Mutations in an antibody Fv designed against Bacillus subtilis YdfF

The target is the ArsR-type helix-turn-helix domain of the uncharacterized transcriptional regulator YdfF: MNPNIAKISSLLSDPSRSSILLSLMDGRIHPAGELAYLANIKPQTASFHLNKLLEAKLISVEKHGRHRYYRLADSDAANVIEQLLHIAPKAK

The starting Fv is: VH: QVQLVQSGAEVKKPGASVKVSCKASGYTFTEYDMHWVRQAPGQGLEWMGRIDPEEGDTKYAPRLQDRVTMTRDTSTSTVYMELSSLRSEDTAVYYCARQDDMGLDYWGQGTTVTVSS VL: DVVMTQSPLSLPVTLGQPASISCKSSQSLLYKYGIVDLNWFQQRPGQSPRRLIYEASNRASGVPDRFSGSGSGTDFTLKISRVEAEDVGVYYCMQNYEDPYTFGQGTRLEIK

In silico complex, binder last:
């Protein structure tokens, strides 16, 4: 019911998932391999994190040919990440 | 857990058609493309094509494109592969396989199709 | 079509000894961002194929660490550091760089 904040917060606590979400902030679609590369993690680890973010509806997936591409689900997801950036310590 | 369960073995005469089903469970059916791969007795693997279950879009191997049709039913999370104008060379085990971000991650148990000469 | 060529096609191995299988593609499988579109599958007798290695060098979940993959352009290798009885079967490389997906001919691993 109301406290879905805990579910979302737990997803954001993982450094690799945070890095993936930050990479999606440009509003474009990205293949899983790019996101894995940018987050410096193995592709299967990135796929695992992307599935968790998909299940939570923070991101969506588009299929173009034989590749899967990801983006933030909507402007609300982007706003949450943006506001976290405003309050986060300046460390990366 | 992801499962792909295929329909049972088929025996067909030359010139007939066969339709093999693959029922998916344990994941969101429309988020992953489904592929079909066949293997003739004692032979290697041959890619037949894929279907995007969300839109129903297909891509077929050029060697088979005039005889193969792939469809899906999203209400039952099932994909189908139909091969027409069967010949003895189509005798094979037919597999469905799911596409993840890296390749083909889960495979069905296989469906043996025998085309009697 | 990308042609995938495996060698050897038949590989008898003594239990406990290493095994090595080569796969060569007719063109580079290197995709954007360093992604390599090369997979290895194991097919045990009477079973469906099982993914062993994805993107040339990453072991799939549940695959023992005696399996390793390497390569980055057109030349790829699957290694088994110590062959066990359950490793008997046929090993396939596959490219998913472009349609149609294509497989190597297969390498039959047997215990001698």
């Amino acid at each position: 019911m109301n406290p879905n904040i805990a579910k979302i917060s737990s997803l954001l606590s993982d450094p690799s998932r945070s890095s993936i979400l930050l990479s999606l902030m440009d509003g474009r679609i990205h293949p899983a391999g790019e996101l894995a590369y940018l987050a410096n993690i193995k592709p299967q680890t990135a796929s695992f994190h992307l599935n968790k973010l998909l299940e939570a509806k923070l991101i969506s997936v588009e299929k173009h040919g034989r590749h899967r591409y990801y983006r933030l689900a909507d402007s609300d997801a982007a706003n949450v990440i943006e506001q976290l950036l405003h309050i986060a310590p300046k460390a990366k | 857990q992801v499962q792909l369960v295929q329909s049972g073995a088929e025996v067909k005469k030359p010139g007939a058609s066969v339709k093999v089903s693959c029922k998916a469970s344990g994941y969101t059916f429309t988020e992953y493309d489904m592929h079909w791969v066949r293997q003739a007795p004692g032979q290697g693997l041959e890619w037949m094509g894929r279907i995007d279950p969300e839109e129903g879009d297909t891509k077929y191997a050029p060697r088979l494109q005039d005889r193969v049709t792939m469809t899906r039913d999203t209400s039952t999370s099932t994909v189908y592969m139909e091969l027409s104008s069967l010949r003895s060379e189509d005798t094979a085990v037919y597999y469905c396989a799911r596409q993840d971000d890296m390749g083909l991650d889960y495979w069905g148990q296989g469906t043996t199709v025998t085309v009697s000469s | 079509d990308v042609v995938m060529t495996q060698s050897p096609l038949s590989l008898p191995v003594t239990l406990g000894q290493p095994a090595s299988i080569s796969c060569k593609s007719s063109q580079s499988l290197l995709y954007k961002y360093g992604i390599v579109d090369l997979n290895w599958f194991q097919q045990r007798p009477g079973q469906s194929p099982r993914r062993l290695i994805y993107e040339a060098s990453n072991r799939a979940s549940g695959v023992p660490d005696r399996f390793s993959g390497s390569g980055s352009g057109t030349d790829f290798t699957l290694k088994i550091s110590r062959v066990e009885a359950e490793d008997v079967g046929v090993y396939y490389c596959m490219q998913n760089y472009e349609d149609p997906y294509t497989f190597g001919q297969g390498t039959r691993l047997e215990i001698k």

The site spans helical residues, including G33, P43, Q44, S47, N51 and L54, a basic loop from K63 to R68, and the strand residues V61, Y69 and Y70. Binder residues are prefixed VH or VL and numbered sequentially along each chain; all others are the target's. Structures and binding effects alike are computed rather than measured, and may be mistaken.

The first candidate changes VH M to Y at position 102, VL Y to D at position 31 and VL Y to S at position 97. Its predicted affinity comes out far behind the reference (the best design so far, initially the starting Fv). Originally, VH M102 rests against P43, Q44 and S47, VL Y31 lies on H67, and the VL Y97 backbone hydrogen-bonds to R66. The candidate cannot be placed reliably, so its contacts are unknown.

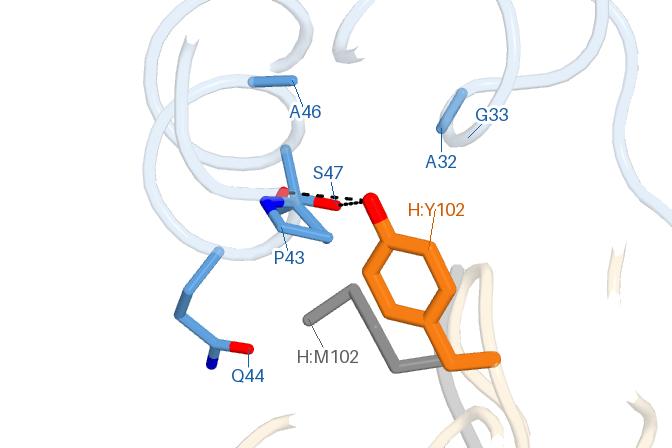
VH M to Y at position 102 is shown near P43, Q44 and S47, with the old side chain gray, the new one orange and target residues blue. The close-ups each come from a single predicted structure, whose polar contacts are dashed; the text counts only contacts that most of the models share.

The next candidate changes VH E to R at position 31, VL A to Q at position 60 and VL E to W at position 98. On balance, predicted binding is unaffected. The Fv shifts, and VH R31 hydrogen-bonds to N51 and Y70, VL Q60 to Q44, and the VL W98 backbone to R66. These gains may be offset by positive charge close to R68 and by lost salt bridges to K63 and R68. The reference stands.

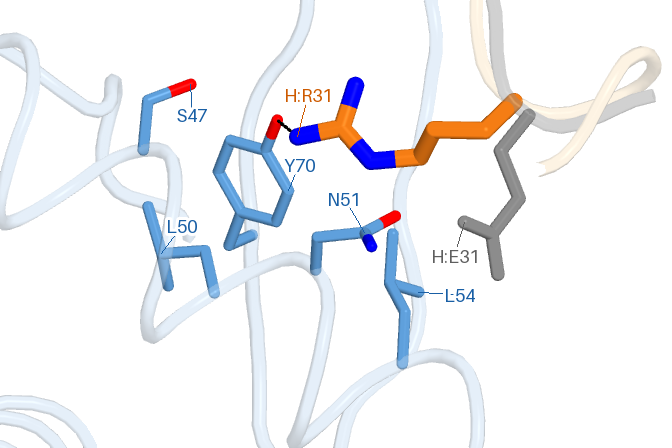
VH E to R at position 31 is shown near N51, L54 and Y70, with the old binder overlaid on the new pose.

Changing VH E to L at position 31 alone is predicted to be far better than the reference. Leucine keeps the backbone hydrogen bond to R68 and the contact with L54, while exchanging V61 for E55. A nonpolar side chain plausibly suits L54 and avoids placing an acid near E55. Despite lost polar contacts to K63 and R66, this candidate becomes the reference.

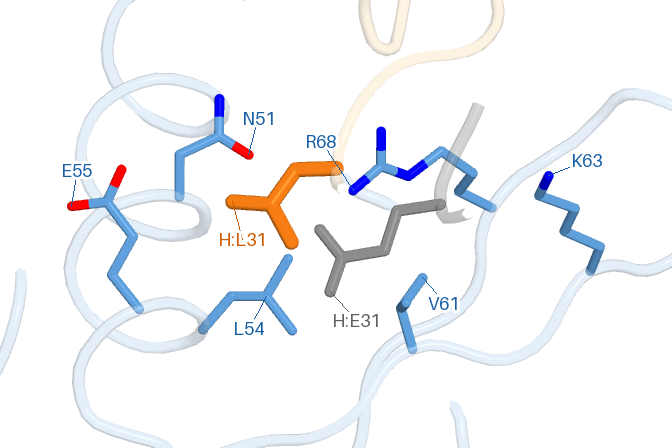
VH E to L at position 31 is shown with L54, E55, V61 and R68.

Another candidate changes VH Y to E at position 32, VH D to Q at position 52 and VL A to N at position 60. The modelled effect on binding is neutral. VH E32 keeps the hydrogen bond to N51 and adds a salt bridge to R68, VH Q52 gives up the bridge to K63, and VL N60 hydrogen-bonds to Q44. Gains and losses may cancel, and none is carried forward.

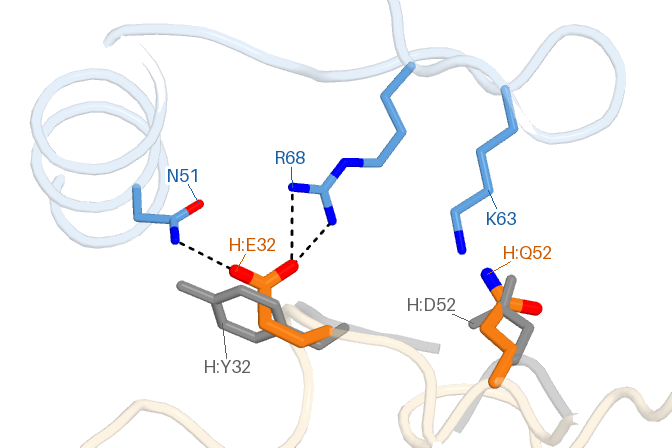
VH Y to E at position 32 and VH D to Q at position 52 are shown with N51, K63 and R68.

For VH D to V at position 101, VH M to Y at position 102 and VL L to D at position 30, the prediction is that binding is slightly down. VH D101 hydrogen-bonds to S47 and Y70 and pairs with R68, which a valine side chain cannot do. In a shifted pose, VH V101 meets P43 and Q44 while VH D33 pairs with R68, perhaps limiting the cost. VH Y102 only grazes the target, and VL D30 makes no lasting contact. The reference is kept.

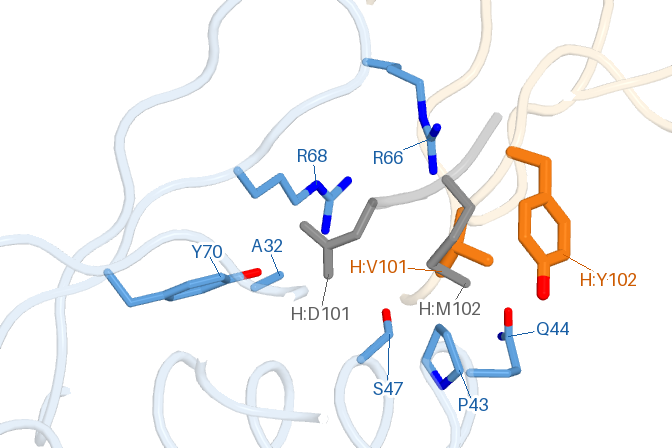
VH D to V at position 101 and VH M to Y at position 102 are shown with P43, Q44, S47, R68 and Y70.

The following candidate changes VL S to T at position 61, VL N to W at position 96 and VL Y to W at position 101. Its computed affinity comes out ahead, making it the reference. VL W96 trades hydrogen bonds to R66 for packing across R66 and H67, VL W101 lies more fully against R66, and VL T61 hydrogen-bonds to Q44. Broad aromatic rings may suit this loop, although no single mutation can be credited.

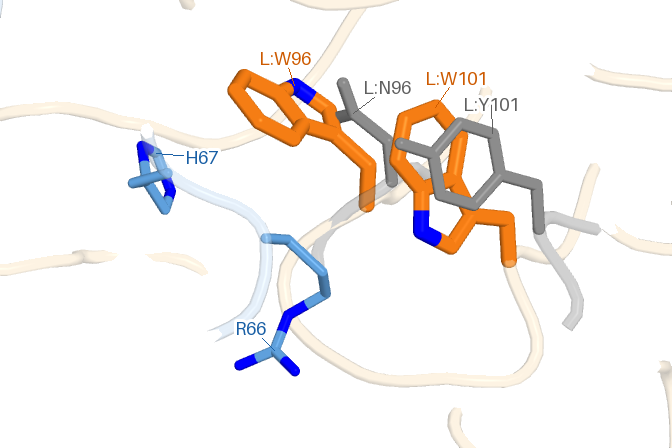
VL N to W at position 96 and VL Y to W at position 101 are shown with R66 and H67.

The net result of VH D to W at position 33 is poorer predicted binding. Tryptophan spreads over K63 and G65 to R68 but gives up the aspartate's salt bridge to K63, and VH T28 loses its hydrogen bond to E55. Added bulk apparently does not repay these losses, and the aspartate stays.

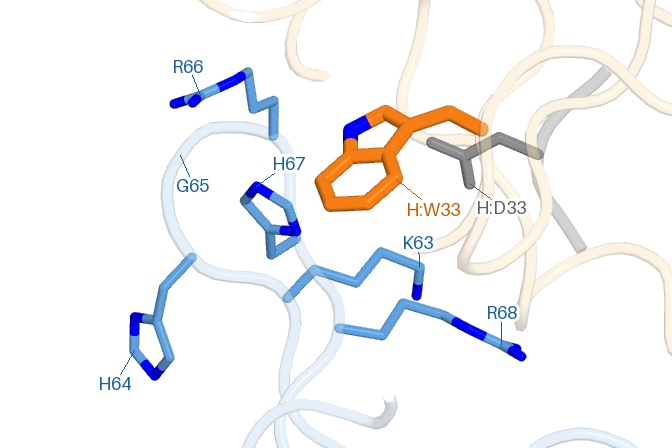
VH D to W at position 33 is shown beside the loop from K63 to R68.

A candidate with VH D to L at position 101, VL Y to D at position 31 and VL T to S at position 61 is computed to be far worse than the reference. It removes the acid engaging S47, R68 and Y70 and the ring against H67 and Y69, and alters a partner of Q44. No dependable binding arrangement emerges to show which matters most.

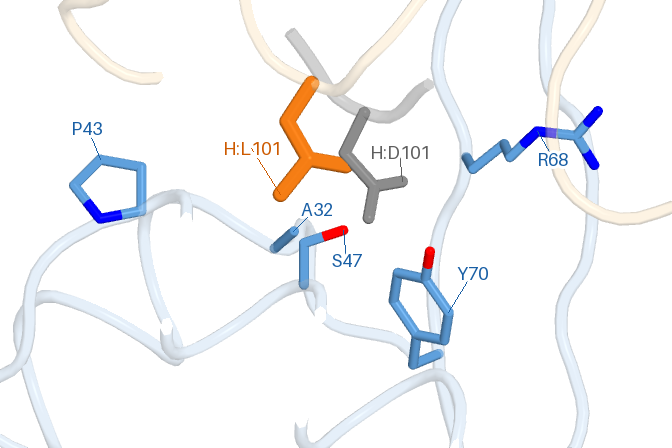
VH D to L at position 101 is shown with S47, R68 and Y70.

The next candidate changes VL E to W at position 55, VL A to L at position 60 and VL W to Q at position 96. The expected effect on binding is a slight improvement, and it becomes the reference. VL W55 covers G33 as well as P43, where little side-chain polarity is available to complement a glutamate. This may outweigh the packing on R66 and H67 surrendered by VL Q96, though the contributions are not separated. VL L60, like alanine, only brushes Q44.

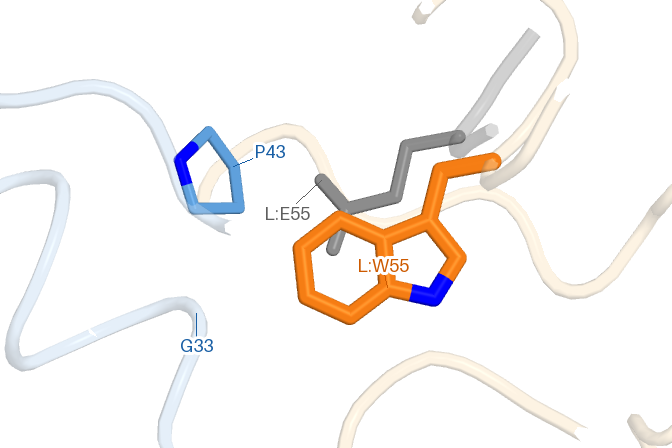
VL E to W at position 55 is shown with G33 and P43.

For VL T to Q at position 61, predicted binding is flat. The side-chain hydrogen bond to Q44 disappears while the backbone one persists, suggesting that the former adds little. Threonine is retained.

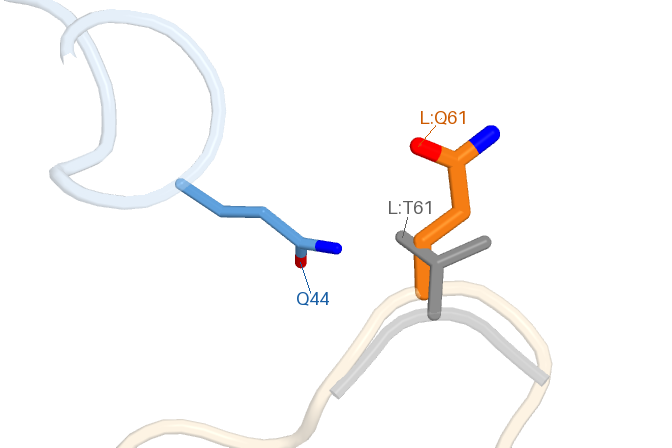
VL T to Q at position 61 is shown with Q44.

Another candidate changes VH G to D at position 56, VL W to E at position 55 and VL T to S at position 61. Its modelled affinity falls far behind the reference. The Fv moves, VL E55 loses hold of G33 and P43, and VL S61 merely skims K42 and Q44. Weaker contact with this helical patch is a plausible cause, although VH D56, with no stable target partner, could act indirectly.

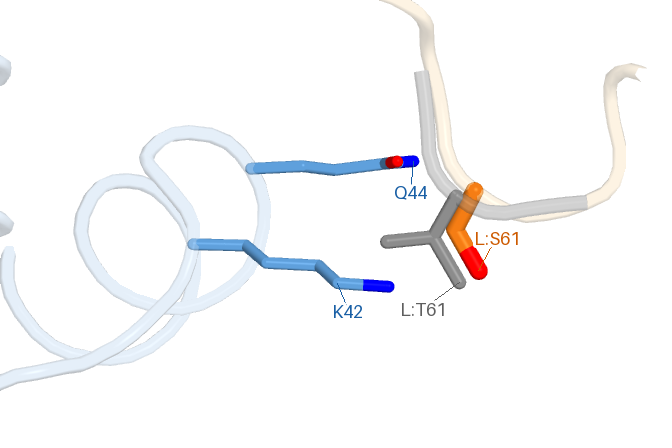
VL T to S at position 61 is shown with K42 and Q44, with the old binder overlaid on the new pose.

Taken together, VL Y to E at position 33, VL I to L at position 35 and VL Q to D at position 96 give poorer predicted binding. VL E33 leaves E34 for P31 and Y69, VL L35 loses the packing on G33, and VL D96 forms a salt bridge with R66. The new polar contacts seem not to compensate for uncovering G33 and E34, and the reference holds.

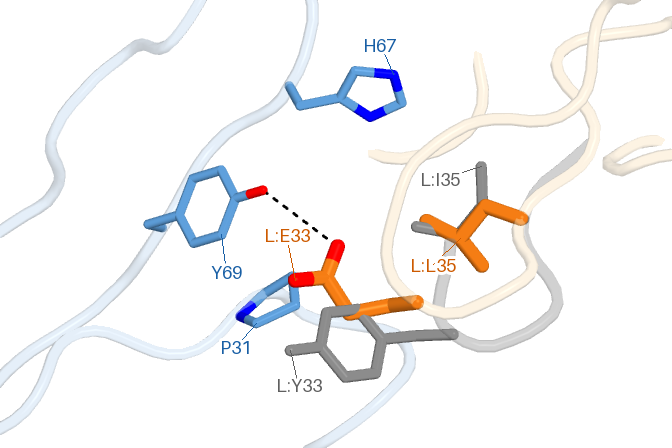
VL Y to E at position 33 and VL I to L at position 35 are shown with P31, H67 and Y69, with the old binder overlaid on the new pose.

A candidate with VH M to R at position 102, VL L to A at position 60 and VL T to S at position 61 is predicted to be far worse than the reference. All the replaced residues lie near Q44, and VH M102 also contacts S47. Arginine may be hard to accommodate there, but the candidate's placement is too uncertain to confirm this.

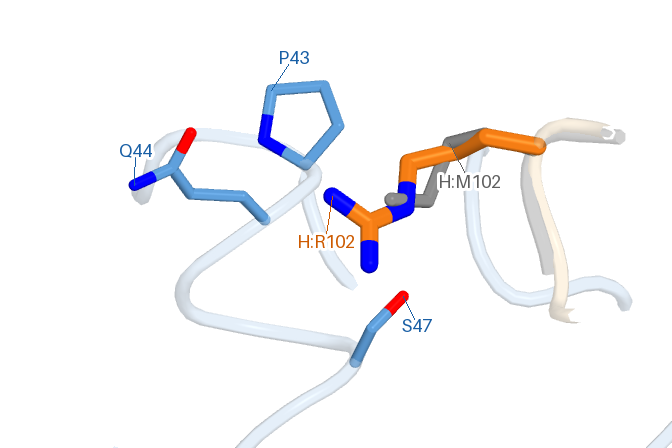
VH M to R at position 102 is shown with P43, Q44 and S47.

The computed effect of VL Y to M at position 31 is a reduction in binding. Tyrosine lies against R66 and H67 and hydrogen-bonds to Y69, whereas methionine scarcely reaches H67. Both the flat ring and its hydroxyl probably contribute, and tyrosine is kept.

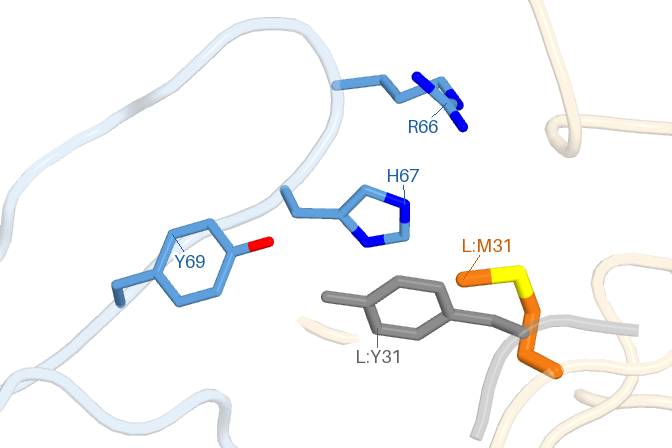
VL Y to M at position 31 is shown with R66, H67 and Y69.

For VH D to W at position 52, binding is expected to be down. Tryptophan still contacts K63, but the salt bridges from VH D52 and VH E54 vanish and the positive VH R50 lies near that lysine. Since glutamine here is tolerated in combination, bulk and the wider disturbance of charge may matter more than the aspartate's bridge alone.

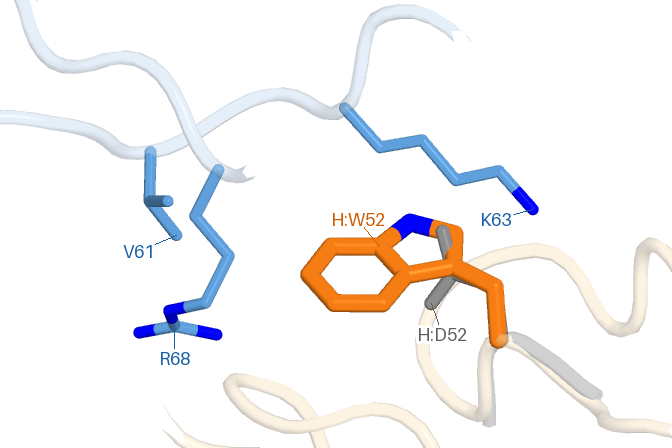
VH D to W at position 52 is shown with V61, K63 and R68.

The best design carries VH L31 with VL W55, VL L60, VL T61, VL Q96 and VL W101. It is predicted to bind far better than the starting Fv, with moderate confidence in the modelled interface. Its sequence is: VH: QVQLVQSGAEVKKPGASVKVSCKASGYTFTLYDMHWVRQAPGQGLEWMGRIDPEEGDTKYAPRLQDRVTMTRDTSTSTVYMELSSLRSEDTAVYYCARQDDMGLDYWGQGTTVTVSS VL: DVVMTQSPLSLPVTLGQPASISCKSSQSLLYKYGIVDLNWFQQRPGQSPRRLIYWASNRLTGVPDRFSGSGSGTDFTLKISRVEAEDVGVYYCMQQYEDPWTFGQGTRLEIK

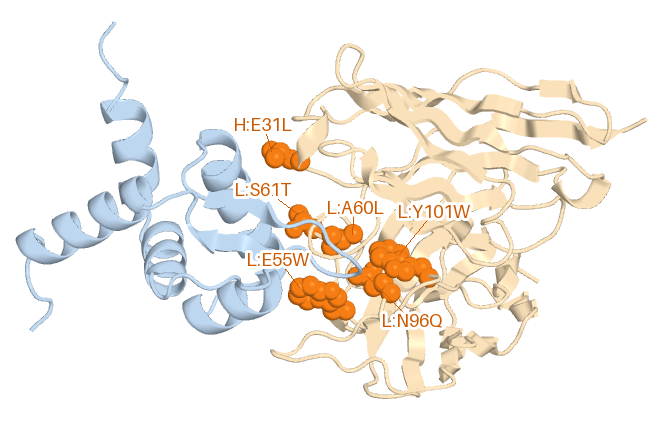
The final complex is shown with the target pale blue, the binder pale orange and side chains that differ from the start as orange spheres.

The predictions favor nonpolar side chains against the helices and polar or acidic partners for K63 and R68. Leucine at VH 31, beside L54, is the clearest individual gain. Tyrosine at VL 31 suits H67 and Y69 better than methionine, and aspartates at VH 33 and VH 52 are preferred to tryptophan. Evidence from combined mutations is less direct, but supports aspartate at VH 101 for S47, R68 and Y70, methionine at VH 102, tryptophan at VL 55 over G33 and P43, and VL Y33 and VL I35 against E34 and G33. Threonine or glutamine at VL 61 serves Q44. The predictions argue against crowding K63 with large rings, and against replacing well-packed aromatic or nonpolar residues with charged ones.